The target is thioredoxin from Bacteroidota: MKSSFGDIINSDTPVLVDFFADWCGPCKMLAPILKDVKSELGDSIKIVKIDVDKNPSIASKYQVRGVPTMLLFKNGKQLWRQSGVLQKRDIVQIIQSHK

The starting binder is a nanobody, numbered sequentially along its chain: EVQLLESGGGEVQPGGSLRLSCAASGFIFSIIAMSWYRQAPGKQREWVSTITRGGRTYYAESVKGRFTISRDNAKNTLYLQMSSLRAEDTAVYYCATRVRYGSRLRSGDLIYWGQGTLVTVKP

In silico complex, binder last:
């Protein structure tokens, strides 16, 4: 059974969506940072990666024209948006503020 | 806000030529390296060419000798002159730039691109 993007972001647990591309150097820098965020927050966060080349409709809907771009959702509502690499501490702080 | 707008795409016969343009705004164009990428239907986006702030140029092997990247800093415009076009050059072409916000740990780094311009080389 496969979930749609709409189903994924319609979660009471916050969902951090990482829009990325395989050719994107900065995206490769963010990946281990997000792994560390997930390690720290455990079940308090869901992290989903969206490849912009494979998902152009989703990328267009959210006007993603730069990678990496992170969106934070809870119950289908976009709570926060940031383009570019951020450090773990900043990402954790943002997620915690929107619990 | 960074904005990149590609134009100049179209249909062309094999062996033909096209010149793509990219209008840039929202950053200091003259001090930043600019690149072209392309994405053929059903494939991952691939790098085509880069021009540095100093004008040094680099090309993917598949386009070397056929494509010429250039820039006009007075007009904030990036160009790609394409010649000897082949069917495998059919793709959406994207203008792109890398923007640095952070310092030592590359915090804030990202890559922006425009909406793209379609180049179709008829079989």
């Amino acid at each position: 059974m496969k979930s749609s993007f709409g189903d994924i972001i319609n979660s009471d647990t916050p969902v951090l969506v990482d829009f990325f591309a395989d050719w994107c150097g900065p995206c490769k820098m963010l990946a281990p940072i997000l792994k560390d965020v997930k390690s720290e927050l455990g079940d308090s966060i869901k992290i989903v990666k969206i490849d912009v080349d494979k998902n152009p409709s989703i990328a267009s809907k959210y006007q993603v024209r730069g990678v990496p771009t992170m969106l934070l959702f809870k119950n289908g509502k976009q709570l926060w948006r940031q383009s570019g690499v951020l450090q773990k501490r900043d990402i954790v702080q943002i997620i915690q503020s929107h619990k | 806000e960074v904005q990149l707008l590609e134009s100049g795409g179209g249909e062309v016969q094999p062996g033909g030529s096209l010149r793509l343009s990219c209008a840039a705004s929202g950053f200091i164009f003259s001090i930043i390296a600019m690149s072209w990428y392309r994405q053929a239907p059903g494939k991952q986006r691939e790098w085509v060419s880069t021009i540095t702030r100093g004008g040094r140029t680099y090309y993917a092997e598949s386009v070397k000798g056929r494509f010429t990247i250039s820039r006009d800093n007075a007009k904030n415009t990036l160009y790609l002159q394409m010649s000897s076009l082949r069917a495998e050059d059919t793709a959406v072409y994207y203008c792109a730039t890398r923007v640095r916000y952070g310092s030592r740990l590359r915090s804030g780094d990202l890559i922006y691109w425009g909406q793209g311009t379609l180049v179709t080389v008829k079989p």

Every structure and outcome described here is a computed prediction, and none has been measured in an experiment.

Trial 1 assesses D109Y, in the binder's CDR3 loop, and the variant is predicted to underperform the reference, meaning the best design so far, here the starting nanobody. The binder's D109 rests against P26, in a helix of the target. With the much larger tyrosine, the binder cannot be placed reliably, so there are no new contacts to explain the loss. The mutation is dropped.

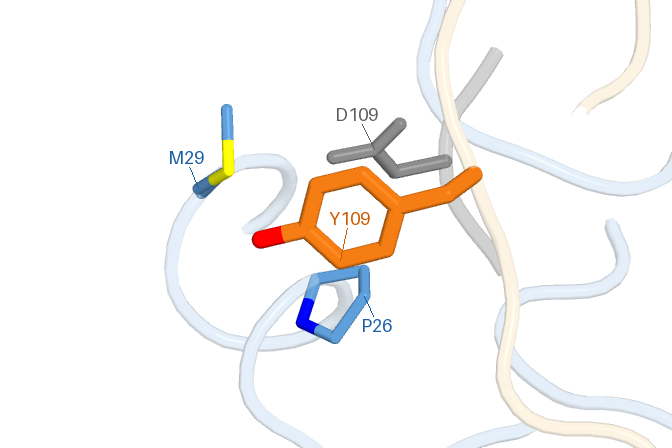
D109Y beside target P26 and M29, with the old side chain in gray, the new one in orange and target residues in blue. Throughout, dashed lines are the polar contacts of just the one model drawn; some don't hold up in repeat predictions, and the text doesn't count them.

Trial 2 combines R106V, I111Y and Y112D in CDR3, and the modelled interaction with the target suffers. In the reference, binder I111 nestles against target W23, C24 and P26, while its backbone hydrogen-bonds to that of target V67. Binder R106 and Y112 only graze the surface. The variant has no dependable binding geometry and is set aside. Tyrosine may be too bulky for the isoleucine's place, though its effect is not isolated.

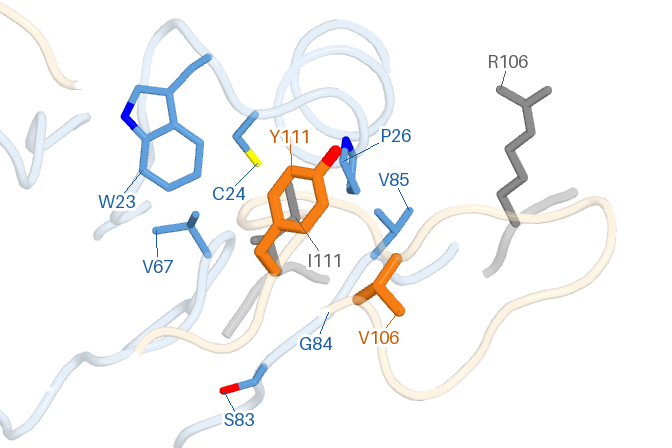
I111Y and R106V laid onto the reference pose, near target W23, C24, P26, V67 and V85.

In trial 3, L105N, R106Y, S107Q and I111M are expected to render the binder less potent at binding than the reference. Binder L105 has no steady contact, and R106 and S107 merely brush target V85, so I111 is the only closely engaged residue replaced. A flexible methionine may fill its space less well, but the predicted complex is too uncertain to show this. None of the four is kept.

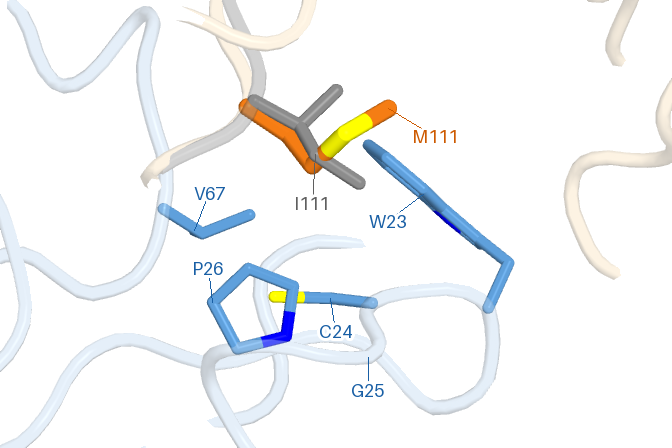
I111M among target W23, C24, G25, P26 and V67.

The binder of trial 4, bearing R98W, S107N and I111V, is predicted to stick to the target worse than the reference. Binder R98, also in CDR3, and I111 both lie against target P26 beforehand, and no trustworthy arrangement emerges afterward. Valine keeps isoleucine's branching but is one carbon smaller, which could loosen the fit, while tryptophan brings a rigid ring system nearby. Either could matter, and the reference stands.

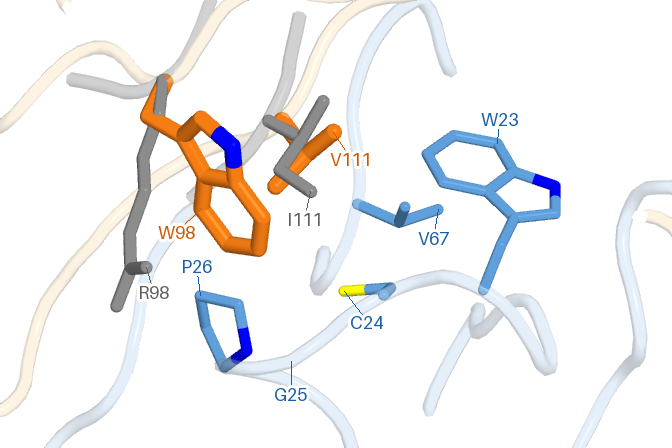
I111V and R98W with target W23, C24, G25, P26 and V67.

Trial 5 assesses L105T, L110F and I111W, which together underperform the reference in the prediction. Binder L110 normally sits against target G66 and G84. Glycines have no side chain, so leucine can lie close to the target's backbone there. Two adjacent aromatic replacements may overcrowd this surface, although the variant yields no reliable complex in which to check. It is not carried forward.

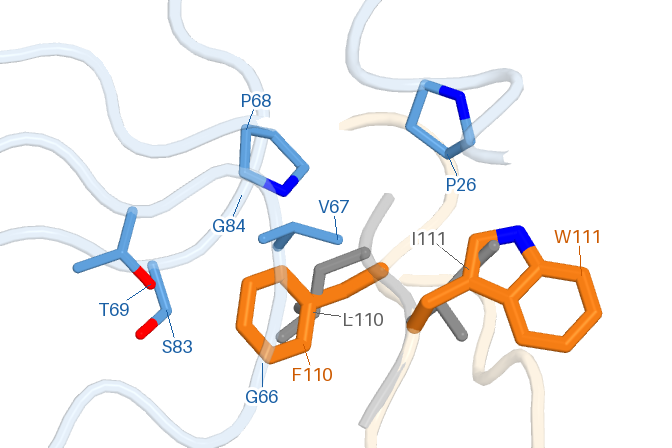
I111W and L110F near target P26, G66, V67, P68 and G84.

Trial 6 makes L110T alone, and the computed interaction suffers. The leucine's fit against target G66 and G84 gives way to an uncertain placement of the whole binder. This time the loss belongs to a single position. Threonine is shorter and more polar, which suggests that leucine's reach and nonpolar surface are useful here. L110 stays.

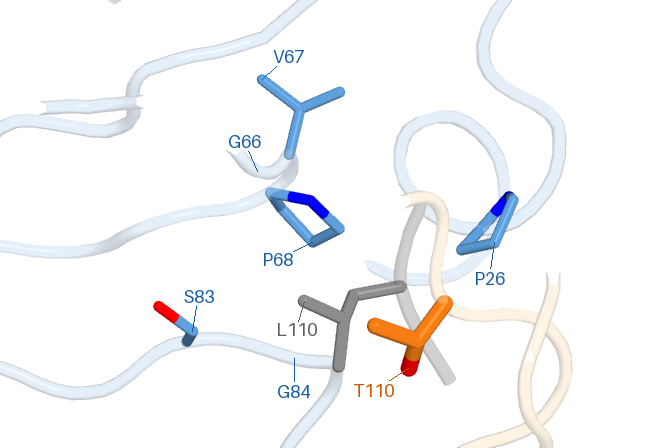
L110T laid onto the reference pose, with target G66, V67, P68, S83 and G84.

In trial 7, R98I, R106K, G108P and L110K are predicted to make the binder less potent at binding than the reference. They replace the side chains that meet target P26 (binder R98) and the two glycines (binder L110), along with G108, which skims target G84 and V85. No convincing binding mode results. A charge at 110 or a stiffened backbone at 108 could each be costly, and the set is discarded.

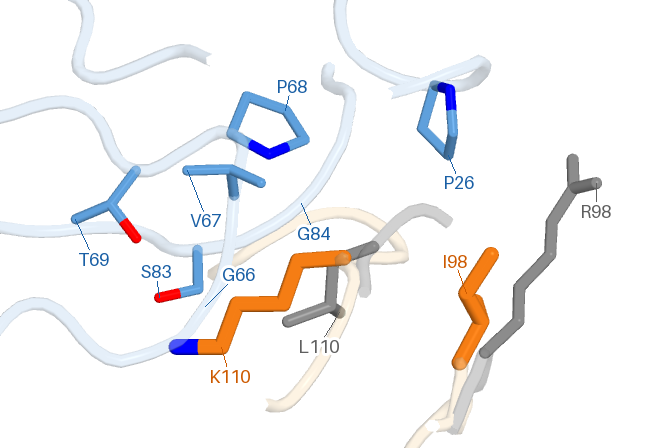
L110K and R98I laid onto the reference pose, near target P26, G66, P68 and G84.

The binder of trial 8, bearing only I111L, is expected to hold the target less well than the reference. Isoleucine's contacts with target W23, C24, P26 and V67 are replaced by no clearly defined interface. Leucine has the same atoms and similar hydrophobicity, but branches one carbon farther from the backbone. The likely lesson is that this site is sensitive to shape, and I111 is retained.

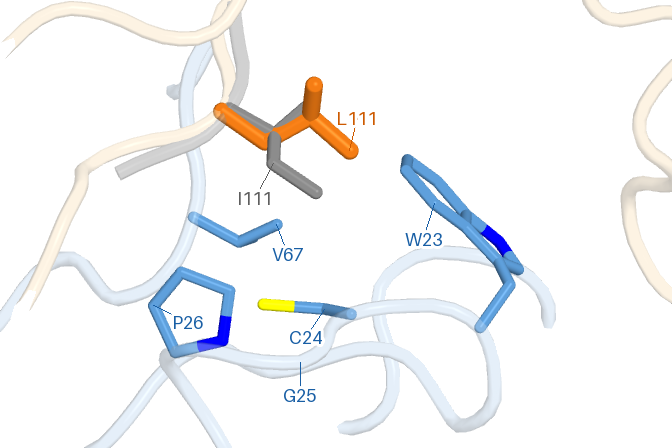
I111L among target W23, C24, G25, P26 and V67.

Trial 9 assesses G108R, and the binder is predicted to outperform the reference. Where glycine only skimmed target G84 and V85, arginine reaches out to lie against target L86. Its long hydrocarbon stem can supply nonpolar contact, which may explain the gain. Binder R106 also comes close to target R89, a pairing of positive charges that is usually unfavorable. Even so, this variant becomes the reference.

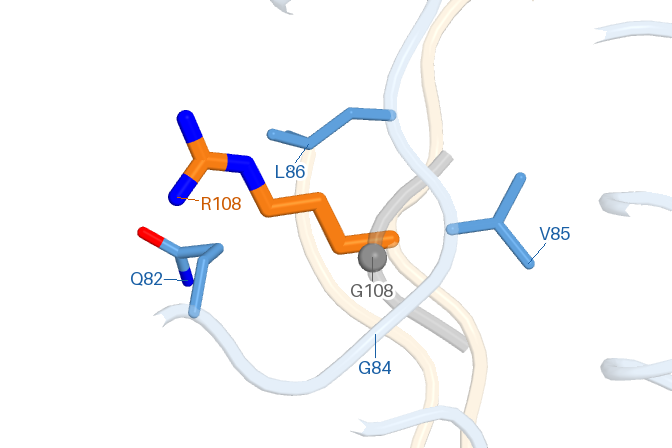
G108R beside target Q82, G84, V85 and L86.

Trial 10 adds Y58K in CDR2 with Y101S and L105H in CDR3, and the modelled interaction benefits. Binder Y101 and L105 had faint contacts with target S83 and Q87 respectively, and none of the three new residues touches the target steadily. Direct contacts therefore do not explain the gain. The close approach of binder R106 to target R89 disappears, possibly relieving some repulsion. All three mutations pass into the new reference.

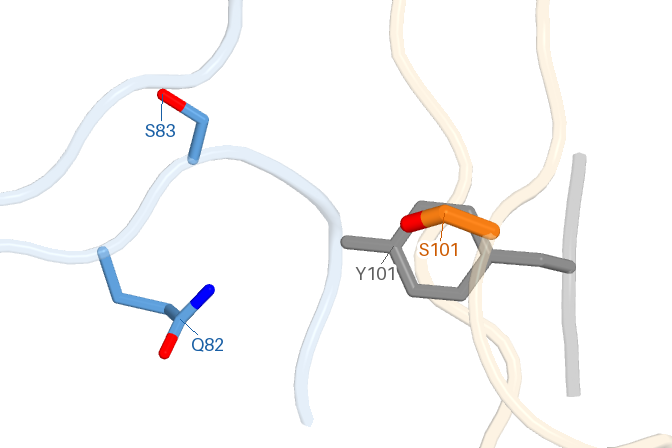
Y101S near target Q82 and S83.

In trial 11, H105L, R108G, D109Y and Y112L are expected to render the binder more potent at binding than the reference. The first two restore starting residues. Binder R108, which by now lies against target Q82, G84 and L86, gives way to a glycine whose backbone hydrogen-bonds to that of target V85. Y109 keeps both contacts that aspartate makes in the reference, resting on target P26 and bonding to the V85 backbone. L112 only grazes target R65 and G66, whereas tyrosine pressed against G66.

Elsewhere, binder S101 gains a hydrogen bond to the backbone of target S83, while binder R98 eases away from target P26 and I111 from target C24. The loop appears to trade some side-chain packing for bonds to the target's backbone, though no single mutation can take the credit. Notice that D109Y was unfavorable alone in trial 1, so its effect may depend on its neighbors. This variant becomes the reference.

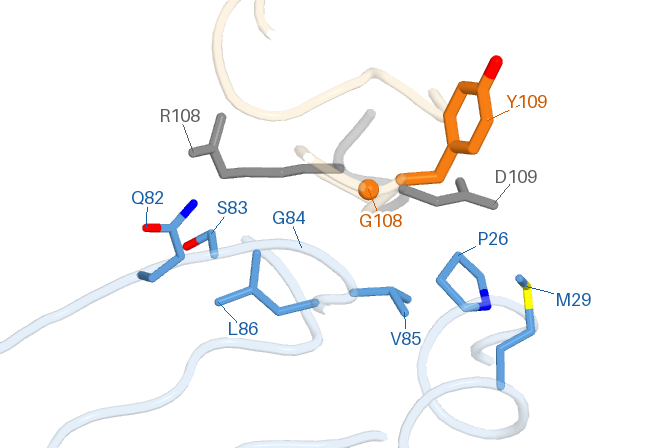
D109Y and R108G with target P26, M29 and the stretch from Q82 to L86.

Trial 12 brings S107T, G108R and L110Q, and the predicted interaction suffers greatly. The binder shifts on the target: T107 now meets target W23 and bonds to the V67 backbone, the role I111 plays in the reference. Q110 has no steady contact, position 108 loses its bond to target V85, and binder S101 loses its bond to target S83. Since G108R helped in trial 9, losing the leucine is a plausible cause, but the surrounding sequence differs too. The reference is unchanged.

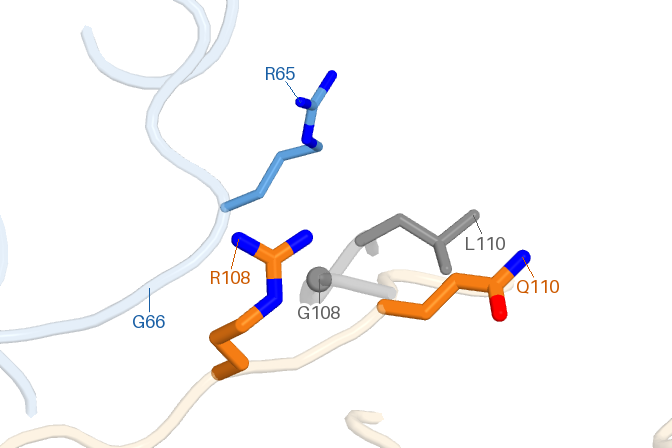
L110Q and G108R near target R65 and G66, with the old binder laid onto the new pose.

The binder of trial 13, bearing L110E alone, is computed to stick far worse than the reference. Leucine's close contact with target G66 and G84 dwindles to a light touch of glutamate on target R65 and G66. A carboxylate is costly to pull out of water, and the nearby arginine apparently does not compensate. Together with L110T, this points to a need for a nonpolar side chain, and leucine is kept.

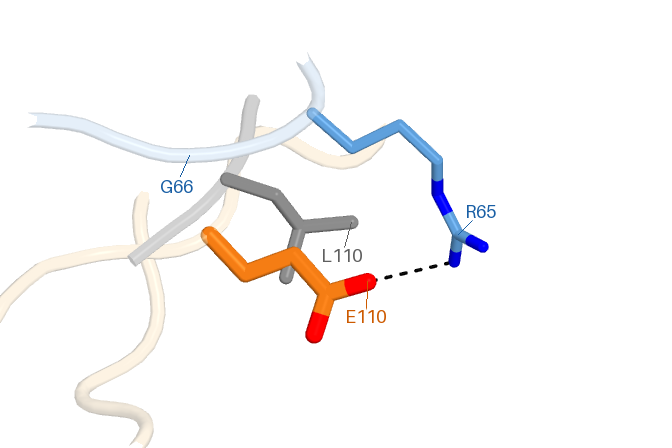
L110E near target R65 and G66, with the old binder laid onto the new pose.

Trial 14 assesses G108W, Y109L and L112R, and the binder is predicted to underperform the reference by a wide margin. Binder G108 and Y109 both bond to the backbone of target V85 beforehand, whereas the variant has no credible docked position. Tryptophan might obstruct that close approach, and R112 might be repelled by target R65, but neither idea is tested separately. All three are dropped.

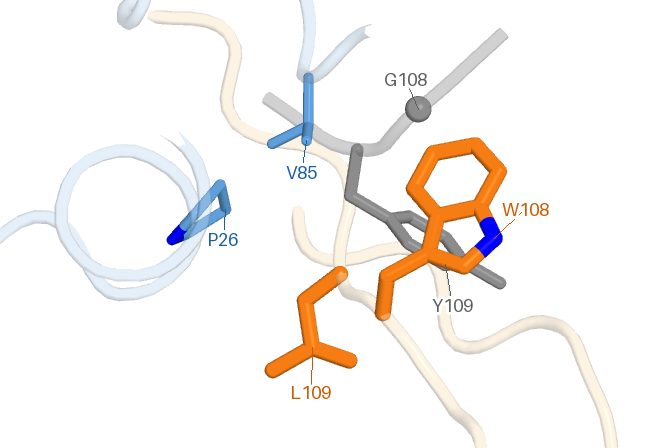
G108W and Y109L laid onto the reference pose, beside target P26 and V85.

Trial 15 makes R98V, Y109F and L112Q, and the computed interaction suffers. F109 keeps only glancing contacts, losing tyrosine's firm seat on target P26 and its backbone bond to target V85. V98 has no steady contact, and Q112 stays as peripheral as leucine was. Binder I111 regains target C24, evidently without making up the difference. The tyrosine hydroxyl may help position the loop, but only indirectly, since the lost bond involves the backbone, and the other mutations could be responsible. The reference stands.

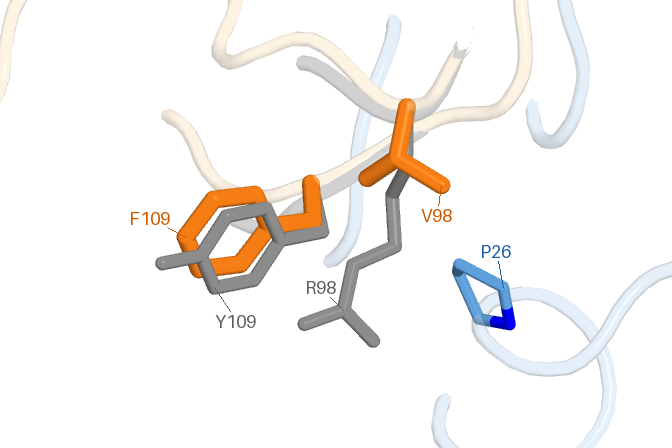
Y109F and R98V beside target P26.

In trial 16, R106K, G108E and I111M are predicted to leave the binder far less potent at binding than the reference. Several contacts look attractive: K106 forms a salt bridge with target D90, M111 keeps isoleucine's contacts and adds target C24, and binder R98 and Y109 settle against target P26 and V85 respectively. However, the hydrogen bonds from binder 108 to target V85 and from S101 to target S83 both vanish. Those bonds, or isoleucine's exact shape, may be worth more than the added contacts. The variant is not kept.

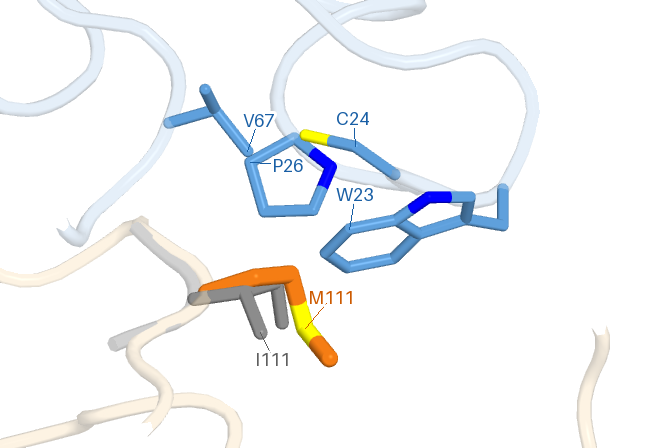
I111M with target W23, C24, P26 and V67.

The best design overall is that of trial 11, which differs from the start by Y58K, Y101S, D109Y and Y112L. Its interface is modelled with confidence, and it is predicted to bind far better than the starting nanobody.

Its sequence is: EVQLLESGGGEVQPGGSLRLSCAASGFIFSIIAMSWYRQAPGKQREWVSTITRGGRTKYAESVKGRFTISRDNAKNTLYLQMSSLRAEDTAVYYCATRVRSGSRLRSGYLILWGQGTLVTVKP

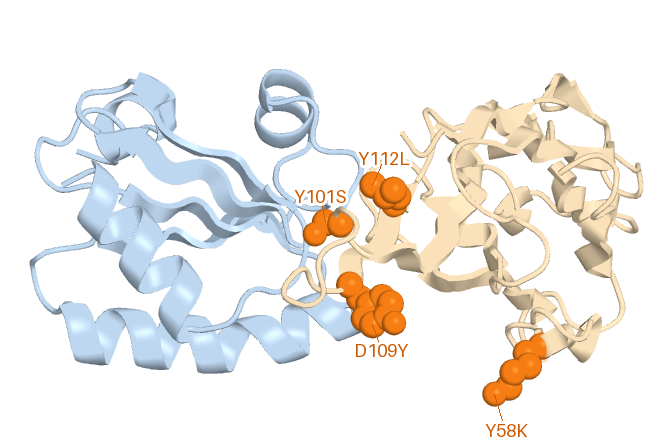
The whole final complex, with the target in pale blue, the binder in pale orange and the side chains that differ from the start as orange spheres.

Against this thioredoxin, the predictions favor a CDR3 built around two aliphatic residues: L110 against target G66 and G84, and I111 against target W23 and P26, with its backbone bonded to V67. Beside them, the favored combination has a small G108 and an aromatic Y109 pairing with the backbone of target V85, the tyrosine also resting on P26, and a small, polar S101 bonding to the backbone of target S83.

The binder's framework supplies the rest, although no trial tests alternatives there. Its Y37, R45 and W113 gather around target W23, and W113 also lies along target R65 to V67 with a backbone bond to R65. Binder Q44 hydrogen-bonds to target D22, and R45 forms a salt bridge with target D53.

The predictions disfavor polar or charged residues at binder position 110 and even a change of branching at 111, and no combination placing an aromatic ring at either position helps. They also argue against accepting extra side-chain contacts at the expense of the hydrogen bonds to the backbone of target S83 and V85.